# Designing a minibinder for a DUF1330 protein

The target is a DUF1330 domain-containing protein from Acidimicrobiia.

Target sequence: MYRSEYVRMPSSNHKGSAQETKAEDMAGYFVLHTKWHTLERLSEYQQGAQEAVAEYGGKFLVYDVRPEVIEGESEHAATVILEFADLETVKAWYNSPGYQKVLQIRLESSEGIGRFVTNSG

Starting binder sequence: QTIAERASQGIPLSVLLMADEESLRRLLASWAKKQGIKLSPEEEERTFQELLPIWRRKVAEYDRRKAAQ

In silico complex, binder last:
Amino acid sequence: MYRSEYVRMPSSNHKGSAQETKAEDMAGYFVLHTKWHTLERLSEYQQGAQEAVAEYGGKFLVYDVRPEVIEGESEHAATVILEFADLETVKAWYNSPGYQKVLQIRLESSEGIGRFVTNSG
Amino acid sequence: QTIAERASQGIPLSVLLMADEESLRRLLASWAKKQGIKLSPEEEERTFQELLPIWRRKVAEYDRRKAAQ
Repeated sequence: MYRSEYVRMPSSNHKGSAQETKAEDMAGYFVLHTKWHTLERLSEYQQGAQEAVAEYGGKFLVYDVRPEVIEGESEHAATVILEFADLETVKAWYNSPGYQKVLQIRLESSEGIGRFVTNSG
Repeated sequence: QTIAERASQGIPLSVLLMADEESLRRLLASWAKKQGIKLSPEEEERTFQELLPIWRRKVAEYDRRKAAQ
């Protein structure tokens, strides 16, 4: 039994489902909000993190070091959103030797919240 | 070109934008060490005092450009 992933295009066969499911509805994201207290180590983290992101085909969708808070109470914190091909890939990147090598720098030098994110569909 | 001017150009803008006065002092010290620049305590304080207005102008300019978007 085939199921169309297109809302506007009622496909009657299986041919498009794999590519459509992978590309548009199932991307994986890493969403990070941080406040750095040991800012002199940020560049060291960023270089290694960027190399690991590139290795796994990730893209920087958002990098805002001074986001505006419009609702709620929050300290000013940098916001990063990375996009990967799927949730499996963003998890593989996070656990990669390259990223893990620099992850401890961020964890020791900042406070924040990180999330793996995908579309609920 | 002064040491403060060199630091303001050598430290990435994104890093400067995340700093406050306390972290800026540590950034200057870290940058100078990487450059092999040795500063007496008096020279370090003077350099920091010269860096402060440069840094404040960079932050203010960024905030103005962002607000104008």

All structures and binding outcomes described here are computed predictions, not measurements.

## Binder helices facing the target's loops

The first design makes p.Tyr62Gly in helix 4, and the prediction is level with that of the template, meaning the best design so far (here, the starting binder). Binder Tyr62 rests against target Arg66, whereas glycine has no side chain and keeps no lasting contact. The ring therefore seems to contribute little. A tie leaves the template as it is.

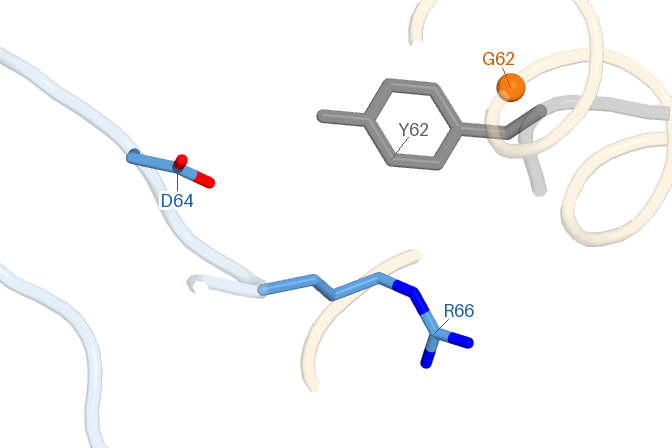
Close-up of p.Tyr62Gly, with the old side chain in gray, the new residue in orange, and target Asp64 and Arg66 in blue. These views use one predicted model apiece and draw its polar contacts as dashes; only those that persist from model to model count as bonds in the text.

Combining p.Met18Ile in helix 2 with p.Tyr62Arg gives a predicted loss. Isoleucine meets the same hydrophobic patch as methionine: target Trp36, Leu39, Leu42 and Val65. Binder Arg62 trades the contact with target Arg66 for a salt bridge to target Asp64. Elsewhere, binder Ser14 gains a hydrogen bond to target Gln46, and binder Leu27 leaves target Glu40. Branched isoleucine may fit less well than flexible methionine, but the contacts do not single out a cause.

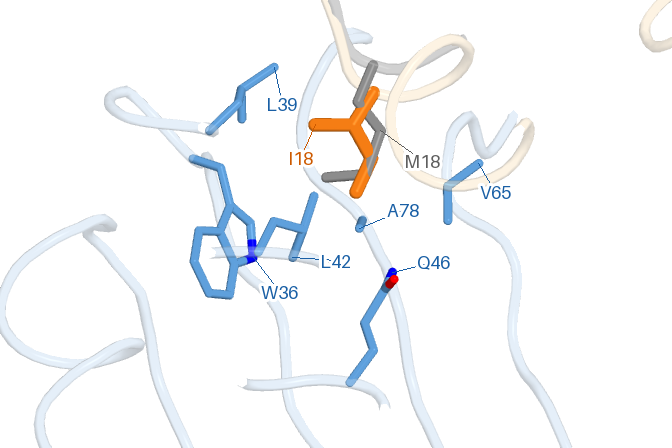
The change p.Met18Ile among target Trp36, Leu39, Leu42 and Val65.

With p.Ala19Gln in a loop and p.Leu27Gln in helix 3, the design comes out behind in the prediction. In the template, Ala19 grazes target Leu39, and Leu27 lies against target Leu39 and Glu40. The new complex cannot be modelled reliably, so its contacts are unknown. Polar amides may make poor neighbours for the target's leucine.

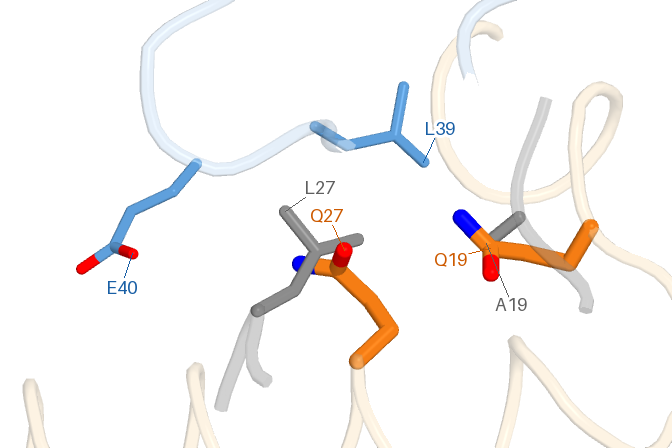
The changes p.Leu27Gln and p.Ala19Gln, with target Leu39 and Glu40.

The predicted effect of p.Ser23Gly in helix 3 with p.Arg57Ala in helix 4 is neutral. Glycine gives up serine's contact with target Leu39, and binder Arg26 loses its hydrogen bond to the backbone of target His37. Position 57 has no lasting target partner before or after. The lost contacts appear dispensable in this combination, and the template stays.

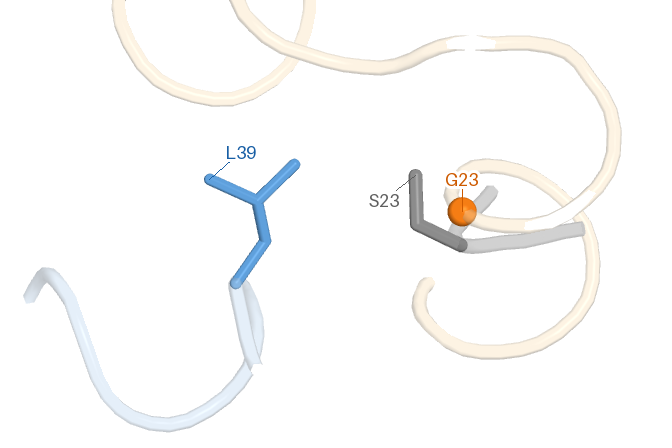
The change p.Ser23Gly beside target Leu39.

Pairing p.Ser30Arg in helix 3 with p.Lys66Asn in helix 4 has a negative predicted effect. Binder Arg30 makes fuller contact with target Glu40 than serine does. Binder Asn66 keeps lysine's hydrogen bond to the backbone of target Arg66 but, being uncharged, cannot keep the salt bridge to target Asp64. Losing that charge pair is a plausible cause, though the changes are not tested separately.

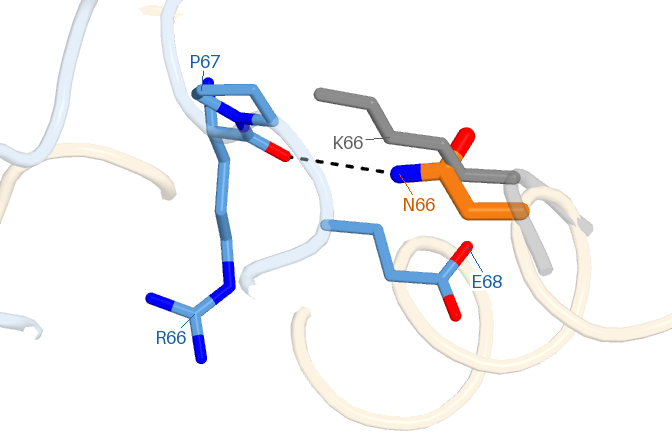
The change p.Lys66Asn near target Arg66, Pro67 and Glu68, with the old binder laid onto the new pose.

## Binder helix 2 beside target Leu42

On its own, p.Val15Phe in helix 2 brings a predicted gain. Both side chains touch target Leu39 and Leu42, but the larger ring may bury more of their nonpolar surface. Contacts also appear elsewhere: binder Ser14 meets target Val65, binder Val59 meets target Arg66, and binder Asp20 forms a salt bridge with target Lys35. Some of the benefit may thus come from a shift in how the binder sits. This design becomes the template.

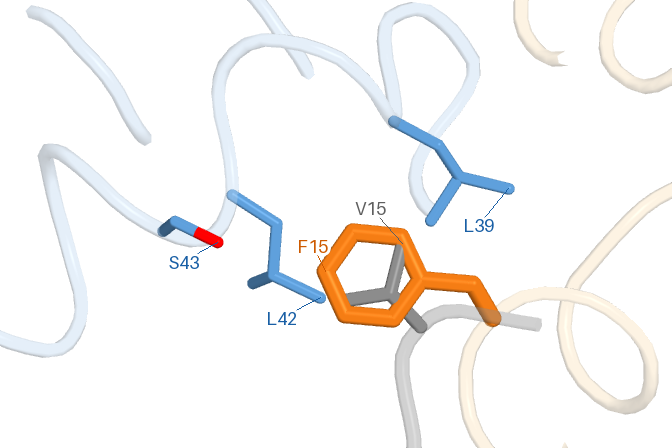
The change p.Val15Phe, with target Leu39, Leu42 and Ser43.

Next door, p.Ser14Tyr leaves the prediction essentially unchanged. Tyrosine keeps serine's contact with target Val65 and also reaches target Leu42, so touching more of the target does not guarantee a predicted gain. The template retains Ser14 and Phe15.

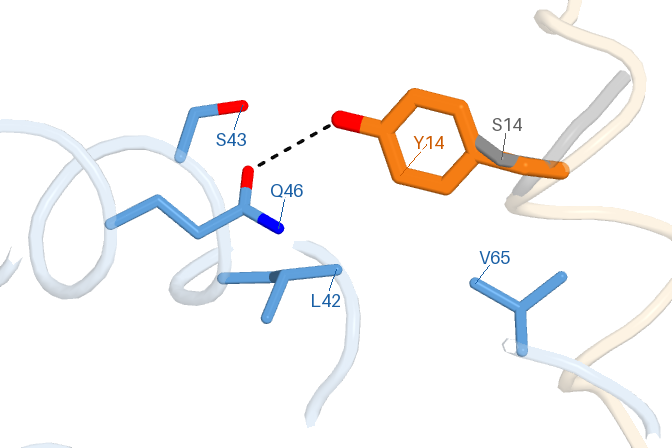
The change p.Ser14Tyr, with target Leu42, Ser43, Gln46 and Val65.

When p.Ser14Tyr is made together with p.Phe15Val, the design comes out ahead in the prediction. Binder position 14 now leaves target Val65, and its ring lies along target Leu42, Ser43, Gln46 and Tyr63, while binder Val15 touches Leu42 alone. Binder Leu27 regains target Glu40, a contact absent with Phe15, and the recent contacts of binder Asp20 and Val59 disappear.

This design differs from the previous one only at position 15, so the value of tyrosine depends on its neighbour. Bulky phenylalanine probably keeps it from settling against the target helix. The new template is the starting sequence plus p.Ser14Tyr.

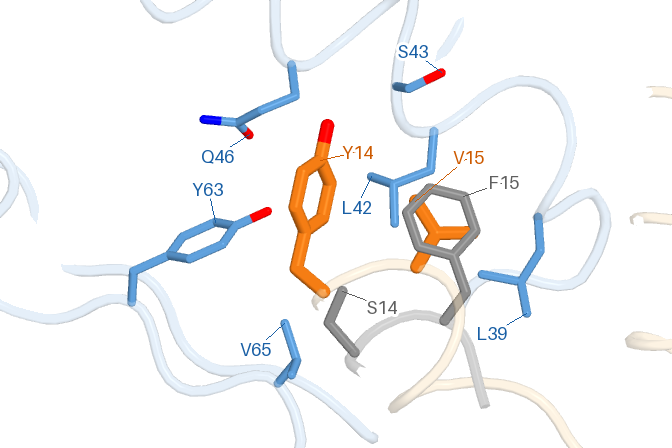
The changes p.Ser14Tyr and p.Phe15Val, with target Leu39, Leu42, Ser43, Gln46 and Tyr63.

Making p.Val15Thr produces a large predicted loss. Threonine resembles valine in shape but replaces a methyl group with a hydroxyl. It touches target Leu39 instead of Leu42, and binder Tyr14 loses target Ser43 and Tyr63. A hydroxyl is costly to bury against leucines, which offer it no side-chain hydrogen bond, and the resulting adjustment may unseat the tyrosine.

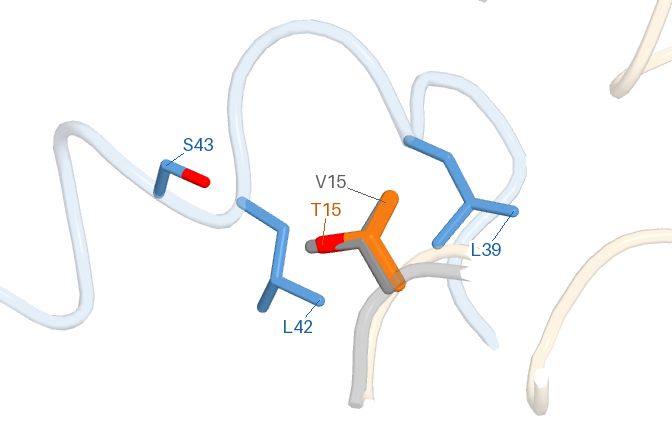
The change p.Val15Thr, with target Leu39, Leu42 and Ser43.

## The target segments around Asp64 and Glu40

In helix 4, p.Tyr62Gln with p.Lys66His puts the design behind in the prediction. Glutamine preserves tyrosine's contact with target Arg66. Histidine keeps the hydrogen bond to that residue's backbone and adds contact with target Pro67 and Glu68, but the salt bridge to target Asp64 becomes a hydrogen bond. Since histidine is mostly neutral, this again suggests that charge matters at binder position 66, although Gln62 may share responsibility.

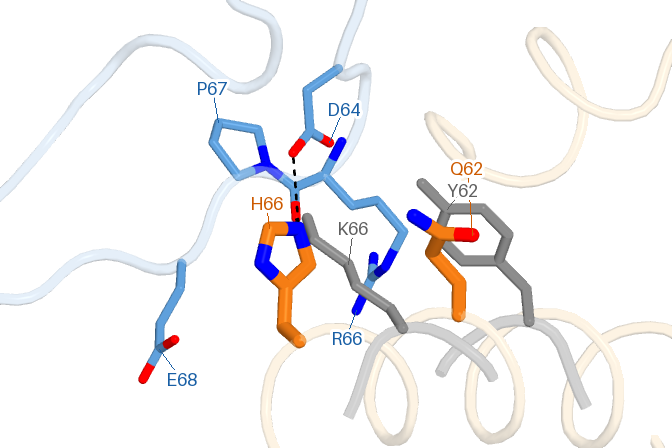
The changes p.Lys66His and p.Tyr62Gln, with target Asp64, Arg66, Pro67 and Glu68.

For p.Leu17Asp in helix 2, the predicted effect is negative. The backbone hydrogen bond to target Arg66 survives, but leucine's packing against target Val65 and Arg66 is gone, and aspartate forms no salt bridge with the arginine. Binder Leu27 also loses target Glu40. New contacts from binder Tyr62 to target Val65 and binder Lys66 to target Asp64 evidently do not compensate. This site seems to prefer a nonpolar side chain despite the nearby positive charge.

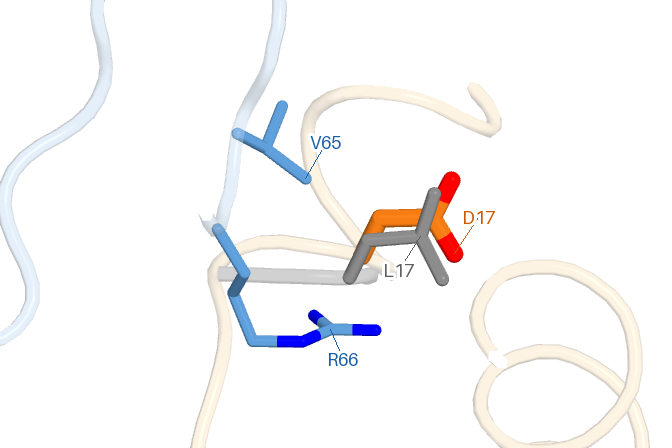
The change p.Leu17Asp beside target Val65 and Arg66.

Together, p.Ser23Met in helix 3 and p.Lys66Arg in helix 4 have a positive predicted effect. Where serine only brushes target Leu39, the longer methionine lies against both Leu39 and target His37. Binder Arg66 retains the salt bridge to target Asp64 and the hydrogen bond to the backbone of target Arg66, while also reaching target Pro67. Around target Glu40, binder Lys34 gains a hydrogen bond to the backbone and binder Leu27 loses contact. Either change could help by covering more surface, and both enter the template.

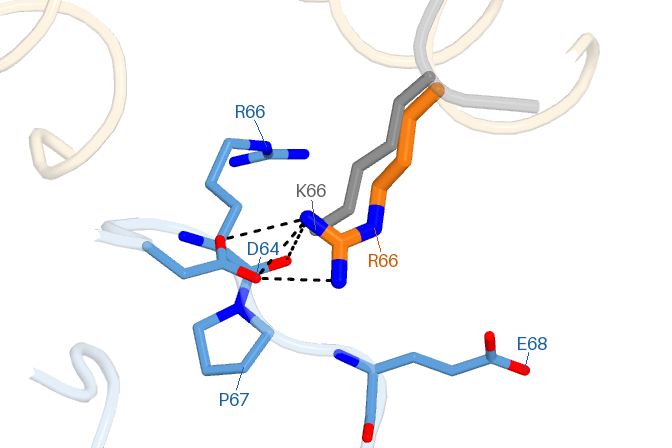
The change p.Lys66Arg, with target Asp64, Arg66, Pro67 and Glu68.

A design carrying p.Leu13Asn in helix 2 and p.Arg26Met in helix 3 shows a predicted loss. Binder Arg26 hydrogen-bonds to the backbone of target His37 and pairs with the charge of target Glu40, whereas methionine merely skims Glu40. Binder Arg66 also loses its bond to the target backbone, while binder Tyr62 gains a hydrogen bond to target Asp64. The missing salt bridge is a likely contributor. Position 13 makes no lasting target contact either way, but asparagine could destabilize its helix.

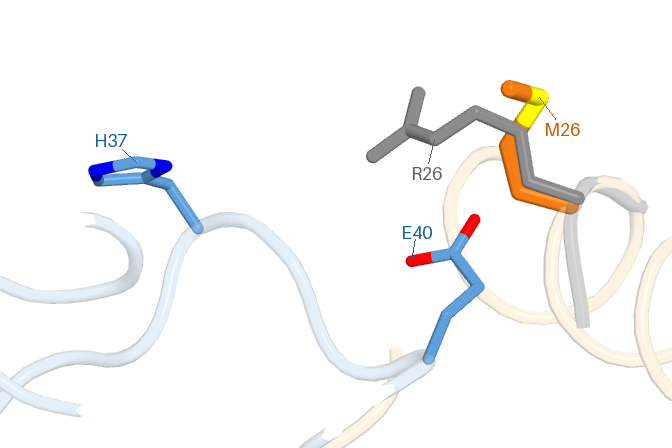
The change p.Arg26Met, with target His37 and Glu40.

Joining p.Leu17Asp to p.Lys34Asn in helix 3 leaves the design far behind in the prediction. In the template, Leu17 sits against target Val65 and Arg66, and Lys34 bonds to the backbone of target Glu40. No dependable placement emerges for the new binder. Aspartate is already unfavorable alone in an earlier template, but the added cost of the shorter, neutral Asn34 is uncertain.

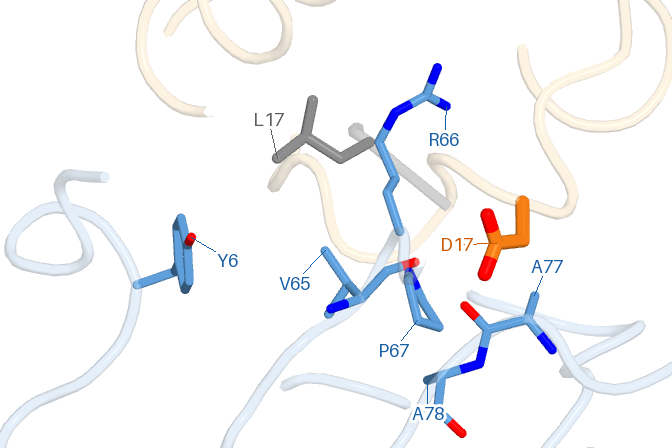
The change p.Leu17Asp laid onto the earlier design's pose, with target Val65, Arg66 and Pro67.

## The target helix and the loop around Pro67

Introducing p.Gly10Ser in helix 1 and p.Tyr14Ala in helix 2 has a strongly negative predicted effect. Neither residue at binder position 10 holds a target contact. Alanine still touches target Tyr63, but its methyl group does not cover target Leu42, Ser43 and Gln46 as the ring does. That lost coverage is the likelier cause, though an effect of Ser10 cannot be excluded.

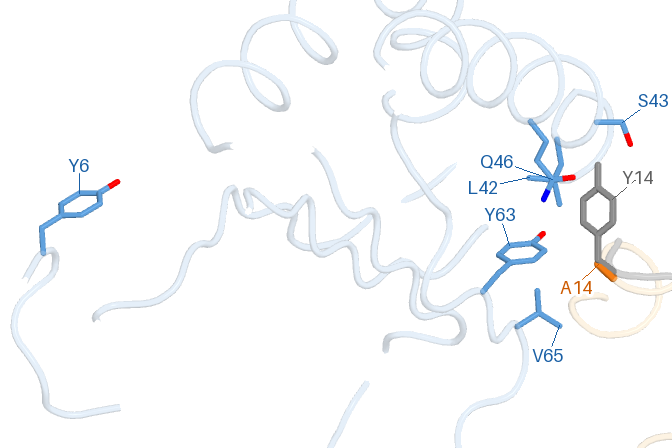
The change p.Tyr14Ala, with target Leu42, Ser43, Gln46 and Tyr63.

The single change p.Tyr14Ile gives a large predicted loss. Isoleucine touches target Val65 in place of all of tyrosine's partners. Binder Val15 also parts from target Leu42, and binder Ser30 and Lys34 from target Glu40. Hydrophobicity alone appears insufficient here: a long, flat ring probably spans this partly polar surface in a way that a short, branched side chain cannot.

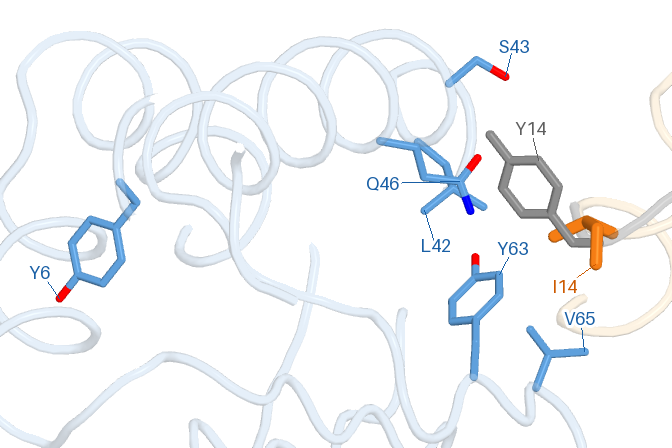
The change p.Tyr14Ile, with target Leu42, Ser43, Gln46, Tyr63 and Val65.

With p.Val15Leu and p.Arg66Gln, the design comes out far behind in the prediction. Leucine contacts target Leu39 rather than Leu42, and binder Tyr14 loses target Ser43, Gln46 and Tyr63, echoing the threonine design. Binder Gln66 bonds to the backbones of target Arg66 and Glu68 and leans on Glu68, but gives up target Pro67 and the salt bridge to target Asp64. Both a displaced tyrosine and the missing charge may contribute.

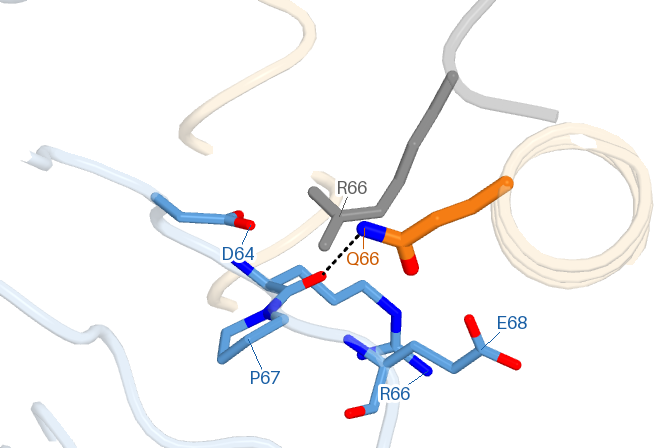
The change p.Arg66Gln, with target Asp64, Arg66, Pro67 and Glu68.

The predicted effect of p.Ala19Trp with p.Arg66His is strongly negative. The template's loop residue Ala19 lightly touches target Leu39, and its Arg66 pairs with target Asp64. The new binding arrangement is too uncertain to yield contacts, so crowding by tryptophan and loss of the charge pair remain only possibilities.

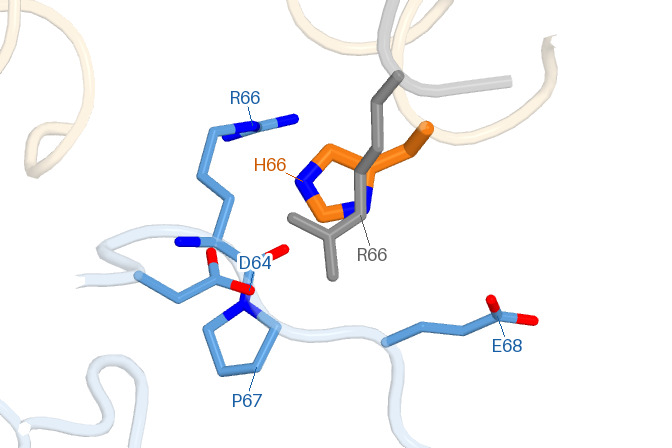
The change p.Arg66His laid onto the earlier design's pose, with target Asp64, Arg66, Pro67 and Glu68.

## The interface as a whole

The best design overall carries p.Ser14Tyr, p.Ser23Met and p.Lys66Arg. It comes out far ahead of the starting binder in the prediction, and its interface is modelled with confidence.

Final binder sequence: QTIAERASQGIPLYVLLMADEEMLRRLLASWAKKQGIKLSPEEEERTFQELLPIWRRKVAEYDRRRAAQ

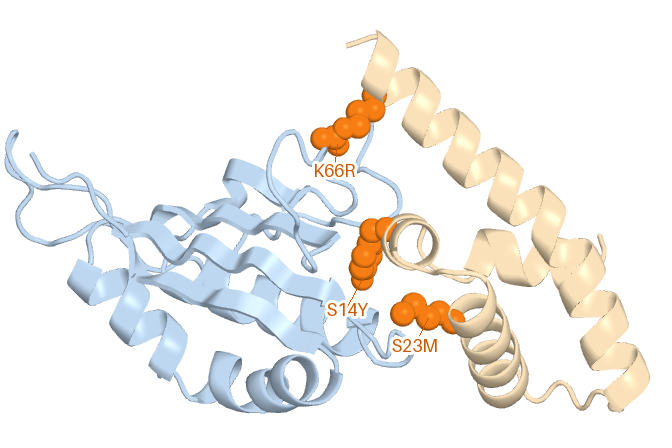
The whole final complex, with the target in pale blue, the binder in pale orange and the side chains that differ from the start as orange spheres.

On binder helix 2, the predictions favor tyrosine at position 14, lying across target Leu42, Ser43, Gln46 and Tyr63, with a compact, nonpolar valine beside it at 15. Binder Leu17 and Met18 extend the nonpolar surface over target Val65, Trp36 and Leu39.

Around this core, they favor long, positively charged side chains at binder positions 26 and 66, facing target Glu40 and Asp64 respectively, and methionine at 23 against target His37 and Leu39. These preferences rest on paired changes and are less certain. Binder Asp63 forms a salt bridge with target Arg66 but is never varied, while the ring of binder Tyr62 appears dispensable.

The predictions argue against a small or branched replacement for Tyr14, a polar or bulkier residue at 15 when Tyr14 is present, and aspartate at 17. More tentatively, they disfavor removing the charge at binder position 26 or 66, enlarging Ala19, or making Leu27 polar.